Side-chain changes in a nanobody against an AraC family regulator

The target is a bacterial transcriptional regulator of the AraC family, possibly a single domain of the full protein. The site is largely helical, with hydrophobic side chains bordered by charged residues and short loops. All structures here are computed, and every effect on binding comes from calculation rather than experiment.

Target sequence: MSDITSSSLDESFIQKTIKTVEEHIENPQFSVEELSSIIGMSRSNLYNKLMSITGSSPSEFIRIIRLKKSLKLLEKTQMTVAEVAYKVGFNTPKIFTHYFKEEYKMTPTEYRKQKEQSPQS

Starting nanobody: QVQLVESGGGLVQAGASLRLSCAASGSIGYLLSYTMGWYRQAPGKQRELVAAIIGFFGVTNYADSVKGRFTISRDRAKNMVYLQMNSLKPEDTAVYYCNFYRTSRGREYSSWGQGTQVTVSS

Backbone model:
Amino acid sequence: MSDITSSSLDESFIQKTIKTVEEHIENPQFSVEELSSIIGMSRSNLYNKLMSITGSSPSEFIRIIRLKKSLKLLEKTQMTVAEVAYKVGFNTPKIFTHYFKEEYKMTPTEYRKQKEQSPQS
Amino acid sequence: QVQLVESGGGLVQAGASLRLSCAASGSIGYLLSYTMGWYRQAPGKQRELVAAIIGFFGVTNYADSVKGRFTISRDRAKNMVYLQMNSLKPEDTAVYYCNFYRTSRGREYSSWGQGTQVTVSS
């Protein structure tokens, strides 16, 4: 967050957004509408602000946060990939694996194997 | 649309340190969900990943040969990515390239810098 090229208000907004999503991460029905309501912005304003700060839509940003949270589960538990997918709020393991690979350039299984063989970064 | 310029290479003795810098310009200023990384290519070898800092949260990934010795970091405010290289070995001798990478809804964008030479003498 400290490496964002934005005002202190933008940093506070991003931190609040991340925290809000993390608090609802297990709920697959947590949506942009619910996020906008909690943040206190219209969906349009939330879209515009997130796009200007992060280059991501609100739905993409929620997904990125879910993917980030999945890393600790893959590292620290023996949950199956499917269990991790559901735990971080994806509707199916297939969708989870698709977006995980798009973001991190490896599958969740490959990520887990790599971390078992190396010190945590 | 993203241009990359590397610096910080040079000739050093084994055991020394170097810090590589990569300055990014162009369309990067509004993009926080991107990957930047360092690759290297020694003469007669294929280009290989050294370190990457991935996506919005900056998850780091390292080649096994450099873990514990090299550290990648990012300063989004300055559009800079760094590679701190400690305990350098002759095997680290290569041209080091900065890479920018982003994918969004199936579209991929990749840019490379010109490279900076790192030479480690025994």

Residues are numbered sequentially along each chain, not by an antibody scheme. In the starting model, CDR1 of the binder lies near the target's Ile53 and Thr54, CDR2 meets a surface that includes Phe61, Ile64 and Tyr104, and CDR3 reaches Gly55 and Lys105. Each mutant carries one change to the binder and is compared with the running best, initially the starting design.

Tyrosine in place of Arg102, in CDR3, likely leaves complex formation about the same. Both side chains hydrogen-bond to the backbone of target Gly55, which suggests that this contact needs no positive charge. The pose shifts, with the binder's Tyr30 gaining packing on target Glu11 and Ile53 while its Tyr101 stops packing on target Lys105. Arginine stays.

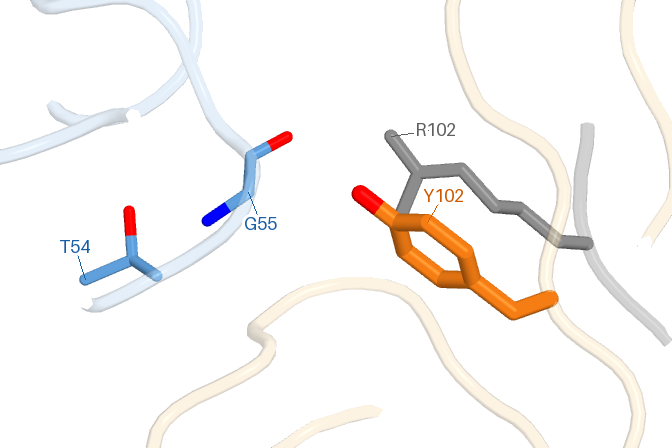
Tyrosine (new, orange) in place of Arg102 (old, gray), with target Thr54 and Gly55 in blue. In every panel, a dashed line is a polar contact in that particular model; the text follows the consensus of the predictions, so the two can differ.

Serine in place of Arg102 decreases the binder's predicted affinity. The mutant cannot be placed reliably on the target, so its contacts are unknown. Serine may be too short to reach the Gly55 backbone as arginine and tyrosine do. The change is dropped.

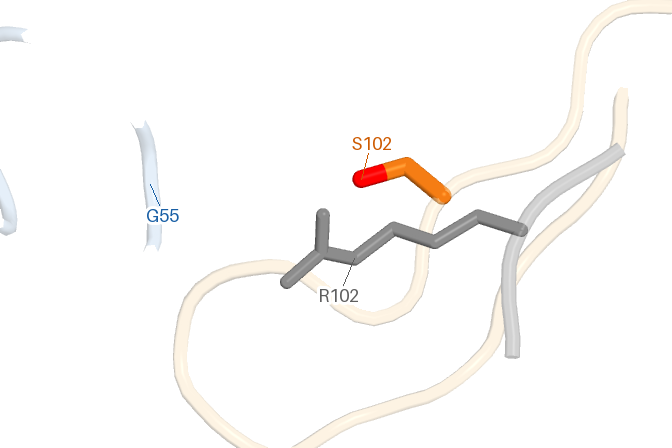
Serine in place of Arg102, with target Gly55.

The computed effect of lysine in place of Phe56, in CDR2, is strongly detrimental. The phenylalanine packs against target Phe61, whereas the mutant has no dependable binding arrangement. A plausible cause is the cost of bringing a charge into hydrophobic surroundings. Phenylalanine is retained.

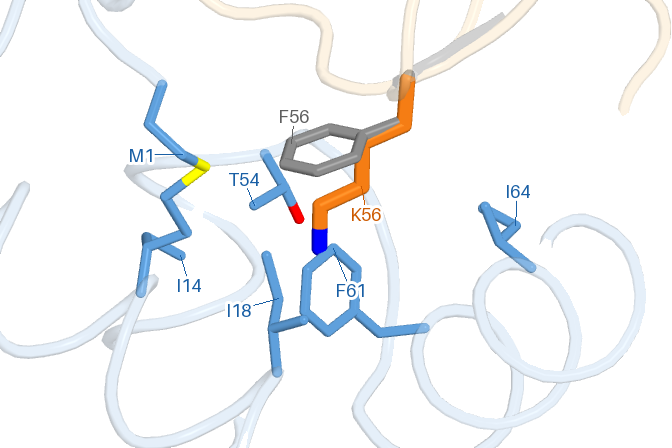
Lysine in place of Phe56, overlaid on the earlier pose, with target residues including Ile14, Ile18, Phe61 and Ile64.

The mutant with arginine in place of Leu31, in CDR1, is predicted to bind worse than the running best. The leucine only grazes target Thr54, and the mutant's position on the target is uncertain, so the contacts do not explain the loss. Leucine remains.

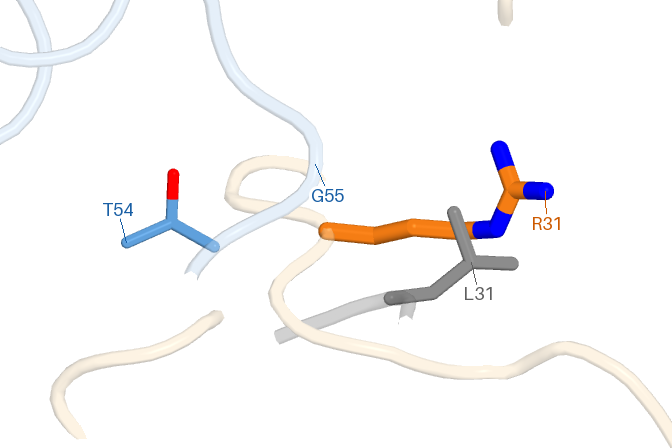
Arginine in place of Leu31, overlaid on the earlier pose, with target Thr54 and Gly55.

For glutamate in place of Ser110, in CDR3, the predicted binding outlook is positive. Neither residue makes a persistent contact with the target. An effect on loop shape or overall charge is possible, but the contacts offer no explanation. This mutant becomes the running best.

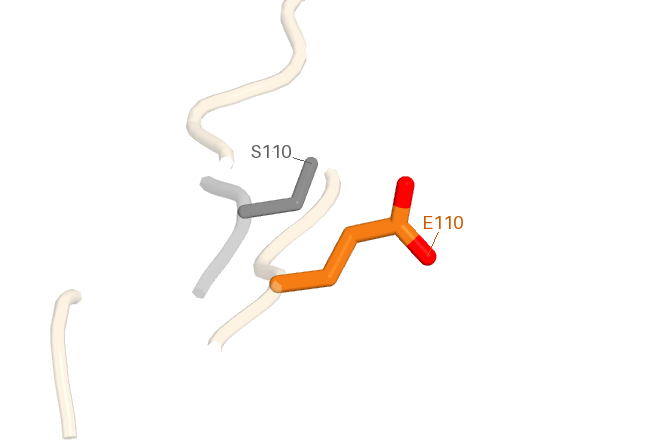
Glutamate in place of Ser110, with no target residue near enough to be drawn.

Asparagine in place of Tyr30, in CDR1, likely favors complex formation. The tyrosine rests on target Met51, Ser52 and Gly55. Asparagine keeps the Gly55 contact and hydrogen-bonds to the backbone of Ser52 and Ile53. These residues lie at the end of a helix, where carbonyl groups are often exposed, so a short amide may suit the spot better than a ring. The change is carried forward alongside Glu110.

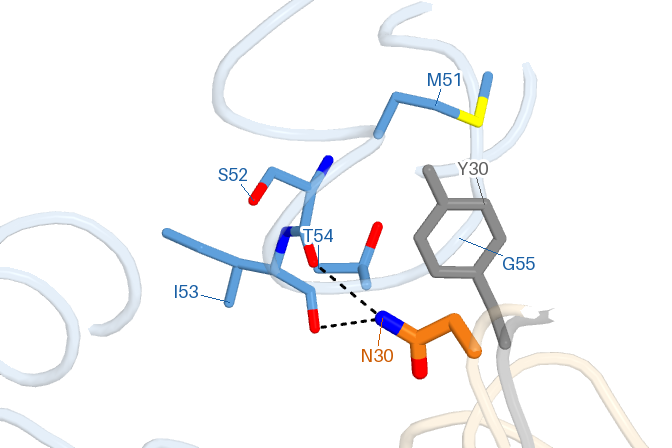
Asparagine in place of Tyr30, with target Met51 through Gly55.

Serine in place of Ile54, in CDR2, greatly increases the modelled affinity. In the running best, isoleucine packs on target Tyr104, while serine lies against both Glu103 and Tyr104. Elsewhere, the binder's Thr35 gains a hydrogen bond to the backbone of target Glu103, and both Thr35 and framework Leu49 pack on target Lys105, although binder Asn61 loses its bond to target Gln114. Removing the bulky branched side chain probably lets this face of the nanobody settle closer. Ser54 joins Asn30 and Glu110 in the running best.

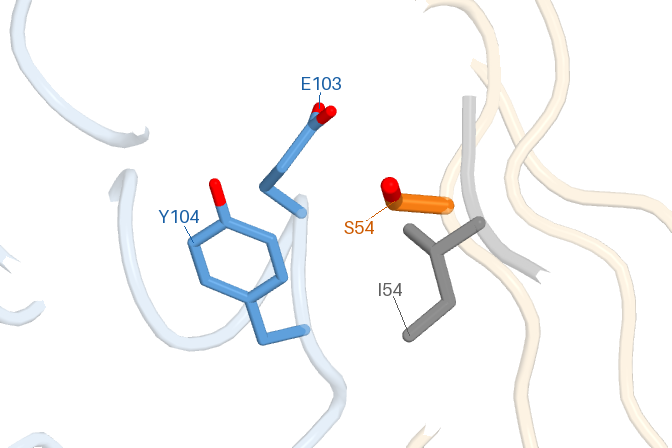
Serine in place of Ile54, with target Glu103 and Tyr104.

The predicted effect of proline in place of Phe57, in CDR2, is highly unfavorable. The phenylalanine ring packs among target Met1, Ile18, Ile64, Ile65 and Lys68, of which proline reaches only Lys68. The neighboring binder Phe56 also loses contact with target Ile14. Proline probably leaves the hydrophobic patch unfilled and may distort the loop, and new CDR1 contacts do not compensate. It is not kept.

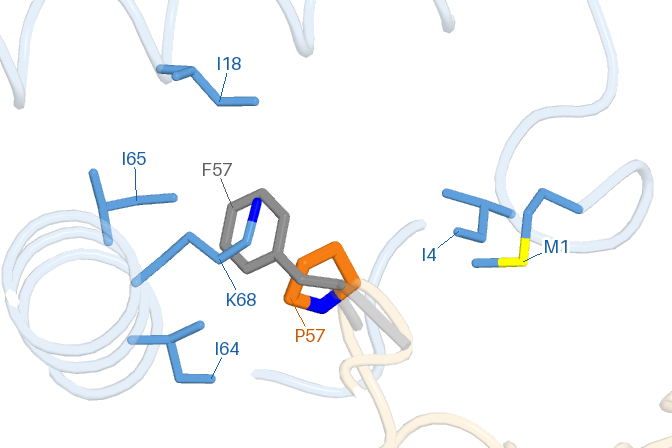
Proline in place of Phe57, with target residues including Ile18, Ile64, Ile65 and Lys68.

With tyrosine in place of Phe57, computed binding is about equivalent to that of the running best. Tyrosine packs on target Ile64 and Lys68 but gives up Met1, Ile18 and Ile65, while binder Phe56 takes over the Ile18 contact. Set beside proline, this suggests that a large ring matters more than its exact contacts. Phenylalanine stays.

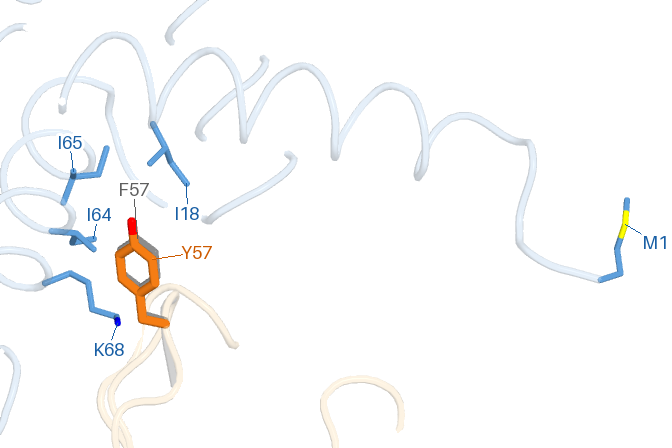
Tyrosine in place of Phe57, with target Met1, Ile18, Ile64, Ile65 and Lys68.

The binding outlook for isoleucine in place of Phe56 is likely neutral. Isoleucine preserves packing on target Ile4, Thr54 and Phe61, and exchanges Ile14 for Ile64. Given the lysine result, the position appears to need a hydrophobic side chain, though not necessarily an aromatic one. The running best is unchanged.

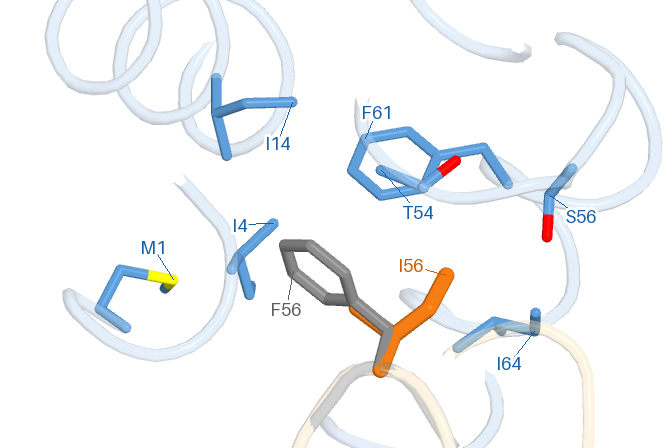
Isoleucine in place of Phe56, with target residues including Ile4, Ile14, Thr54, Phe61 and Ile64.

Tyrosine in place of Ser54 likely disfavors complex formation. It packs on target Tyr104 and hydrogen-bonds to that residue's backbone, but gives up serine's contact with Glu103. The binder's Leu49 and Ala52 come away from target Lys105, and its Asn61 trades a bond to the Tyr104 backbone for one to Gln114. As with isoleucine, bulk here seems to hold the surrounding surface off the target. Serine is retained.

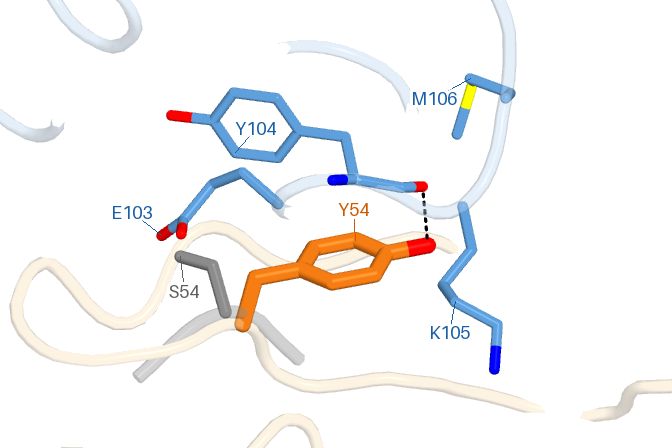
Tyrosine in place of Ser54, with target Glu103 through Met106.

Lysine in place of Tyr101, in CDR3, does not appreciably alter predicted affinity. The tyrosine hydrogen-bonds to target Glu102 and packs on Glu102 and Lys105, whereas lysine loses these contacts and puts a like charge near Lys105. Other parts of CDR3 may offset this. Binder Ser104 bonds to target Glu60, binder Arg107 engages target Met51 and Gly55, and binder Glu108 no longer sits near the like-charged Glu102. Tyrosine stays.

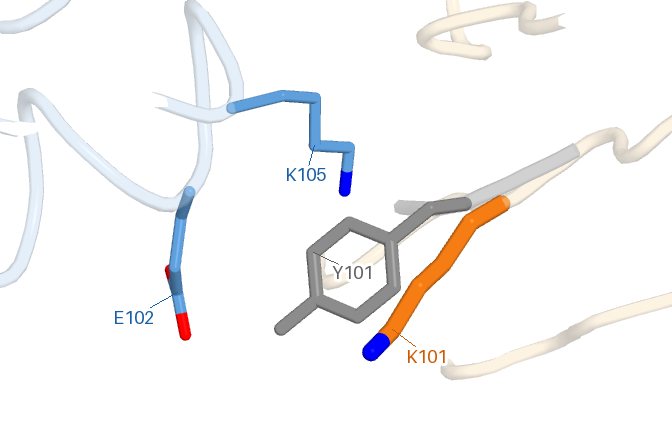
Lysine in place of Tyr101, with target Glu102 and Lys105.

The modelled effect of methionine in place of Asn61, in CDR2, is neutral. Asparagine hydrogen-bonds to the backbone of target Tyr104 and packs on Met106, while methionine packs on Tyr104, Met106 and Tyr111. Wider hydrophobic contact seems to balance the lost bond. The change is not adopted.

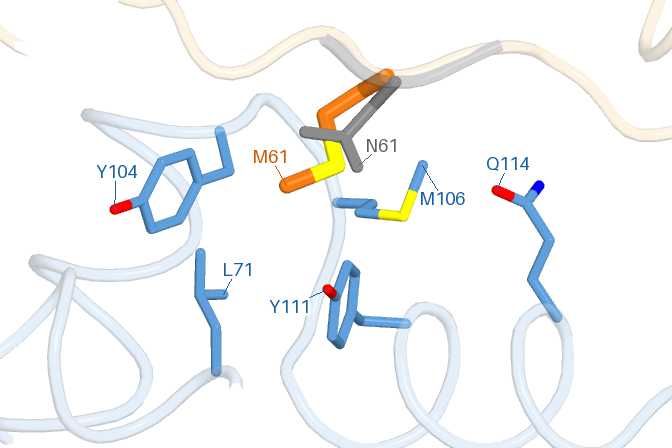
Methionine in place of Asn61, with target residues including Tyr104, Met106 and Tyr111.

The mutant with isoleucine in place of Leu32, in CDR1, is predicted to bind about as well as the running best. The side chain's contact moves from target Ile4 to Thr54. Binder Asn30 and Tyr101 lose their hydrogen bonds, while binder Arg102 and Ser104 gain bonds to target Gly55 and Glu60, an apparently even trade. Leucine remains.

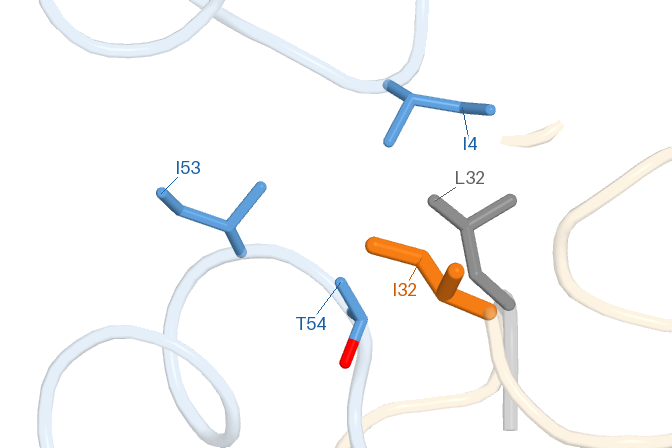
Isoleucine in place of Leu32, with target Ile4, Ile53 and Thr54.

For asparagine in place of Arg105, in CDR3, the predicted outlook is neutral. Arginine only brushes target Tyr47 and Glu60, and asparagine only Glu60. The position probably lies too near the rim of the interface to contribute much. Arginine is kept.

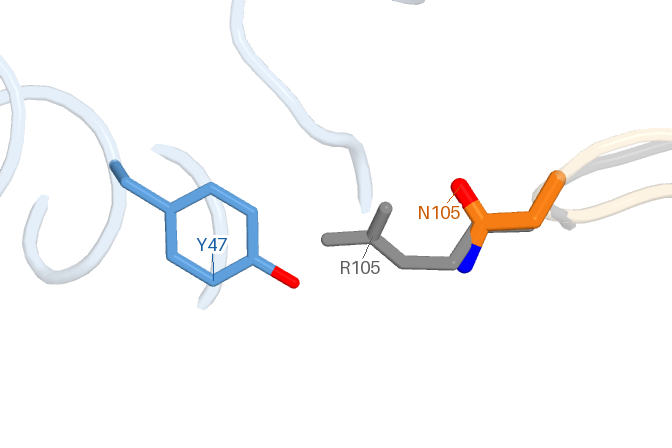
Asparagine in place of Arg105, with target Tyr47.

Histidine in place of Tyr101 likely leaves complex formation essentially unaffected. It still packs on target Glu102, but its hydrogen bond goes to Lys105 instead of Glu102. Together with the lysine mutant, this suggests a tolerant position. The running best keeps tyrosine.

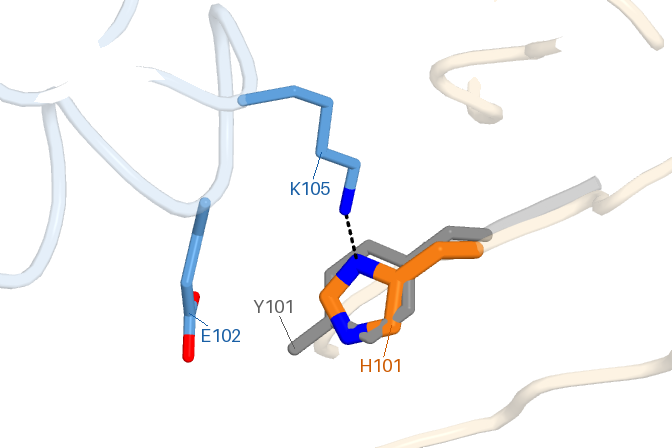
Histidine in place of Tyr101, with target Glu102 and Lys105.

The overall best design carries Asn30, Ser54 and Glu110. It is predicted to bind far better than the starting nanobody, and its interface is modelled with confidence.

Final nanobody: QVQLVESGGGLVQAGASLRLSCAASGSIGNLLSYTMGWYRQAPGKQRELVAAISGFFGVTNYADSVKGRFTISRDRAKNMVYLQMNSLKPEDTAVYYCNFYRTSRGREYESWGQGTQVTVSS

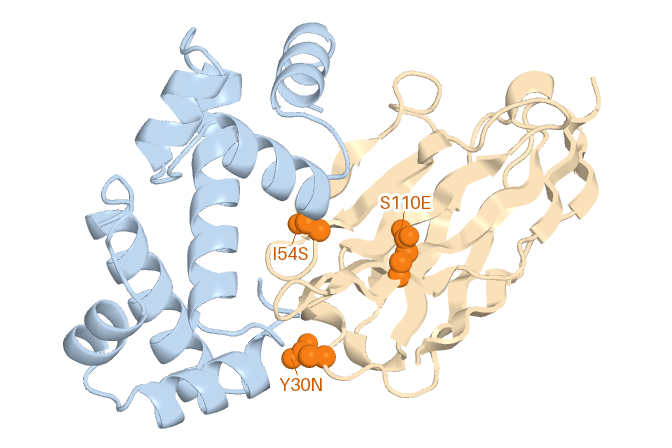
The final complex, with the target in pale blue, the binder in pale orange and the changed side chains as orange spheres.

For this target, the predictions favor a binder anchored by CDR2. Position 56 needs a hydrophobic side chain, phenylalanine or isoleucine, against target Phe61, and position 57 a large ring, phenylalanine or tyrosine, against Ile64 and Lys68. The binder's Val59 extends this packing to target Leu71 and Tyr104. Position 54 does best with a small residue, serine, which appears to let the binder approach target Glu103 through Lys105. At position 30, asparagine is favored for bonding to the target backbone at Ser52 and Ile53, and glutamate is preferred at 110 for reasons the contacts leave open.

Binder positions 32, 61, 101 and 105 tolerate the changes tried. The predictions argue against lysine at 56, proline at 57, bulk at 54 and arginine at 31, and against serine at 102, where the longer arginine and tyrosine both serve.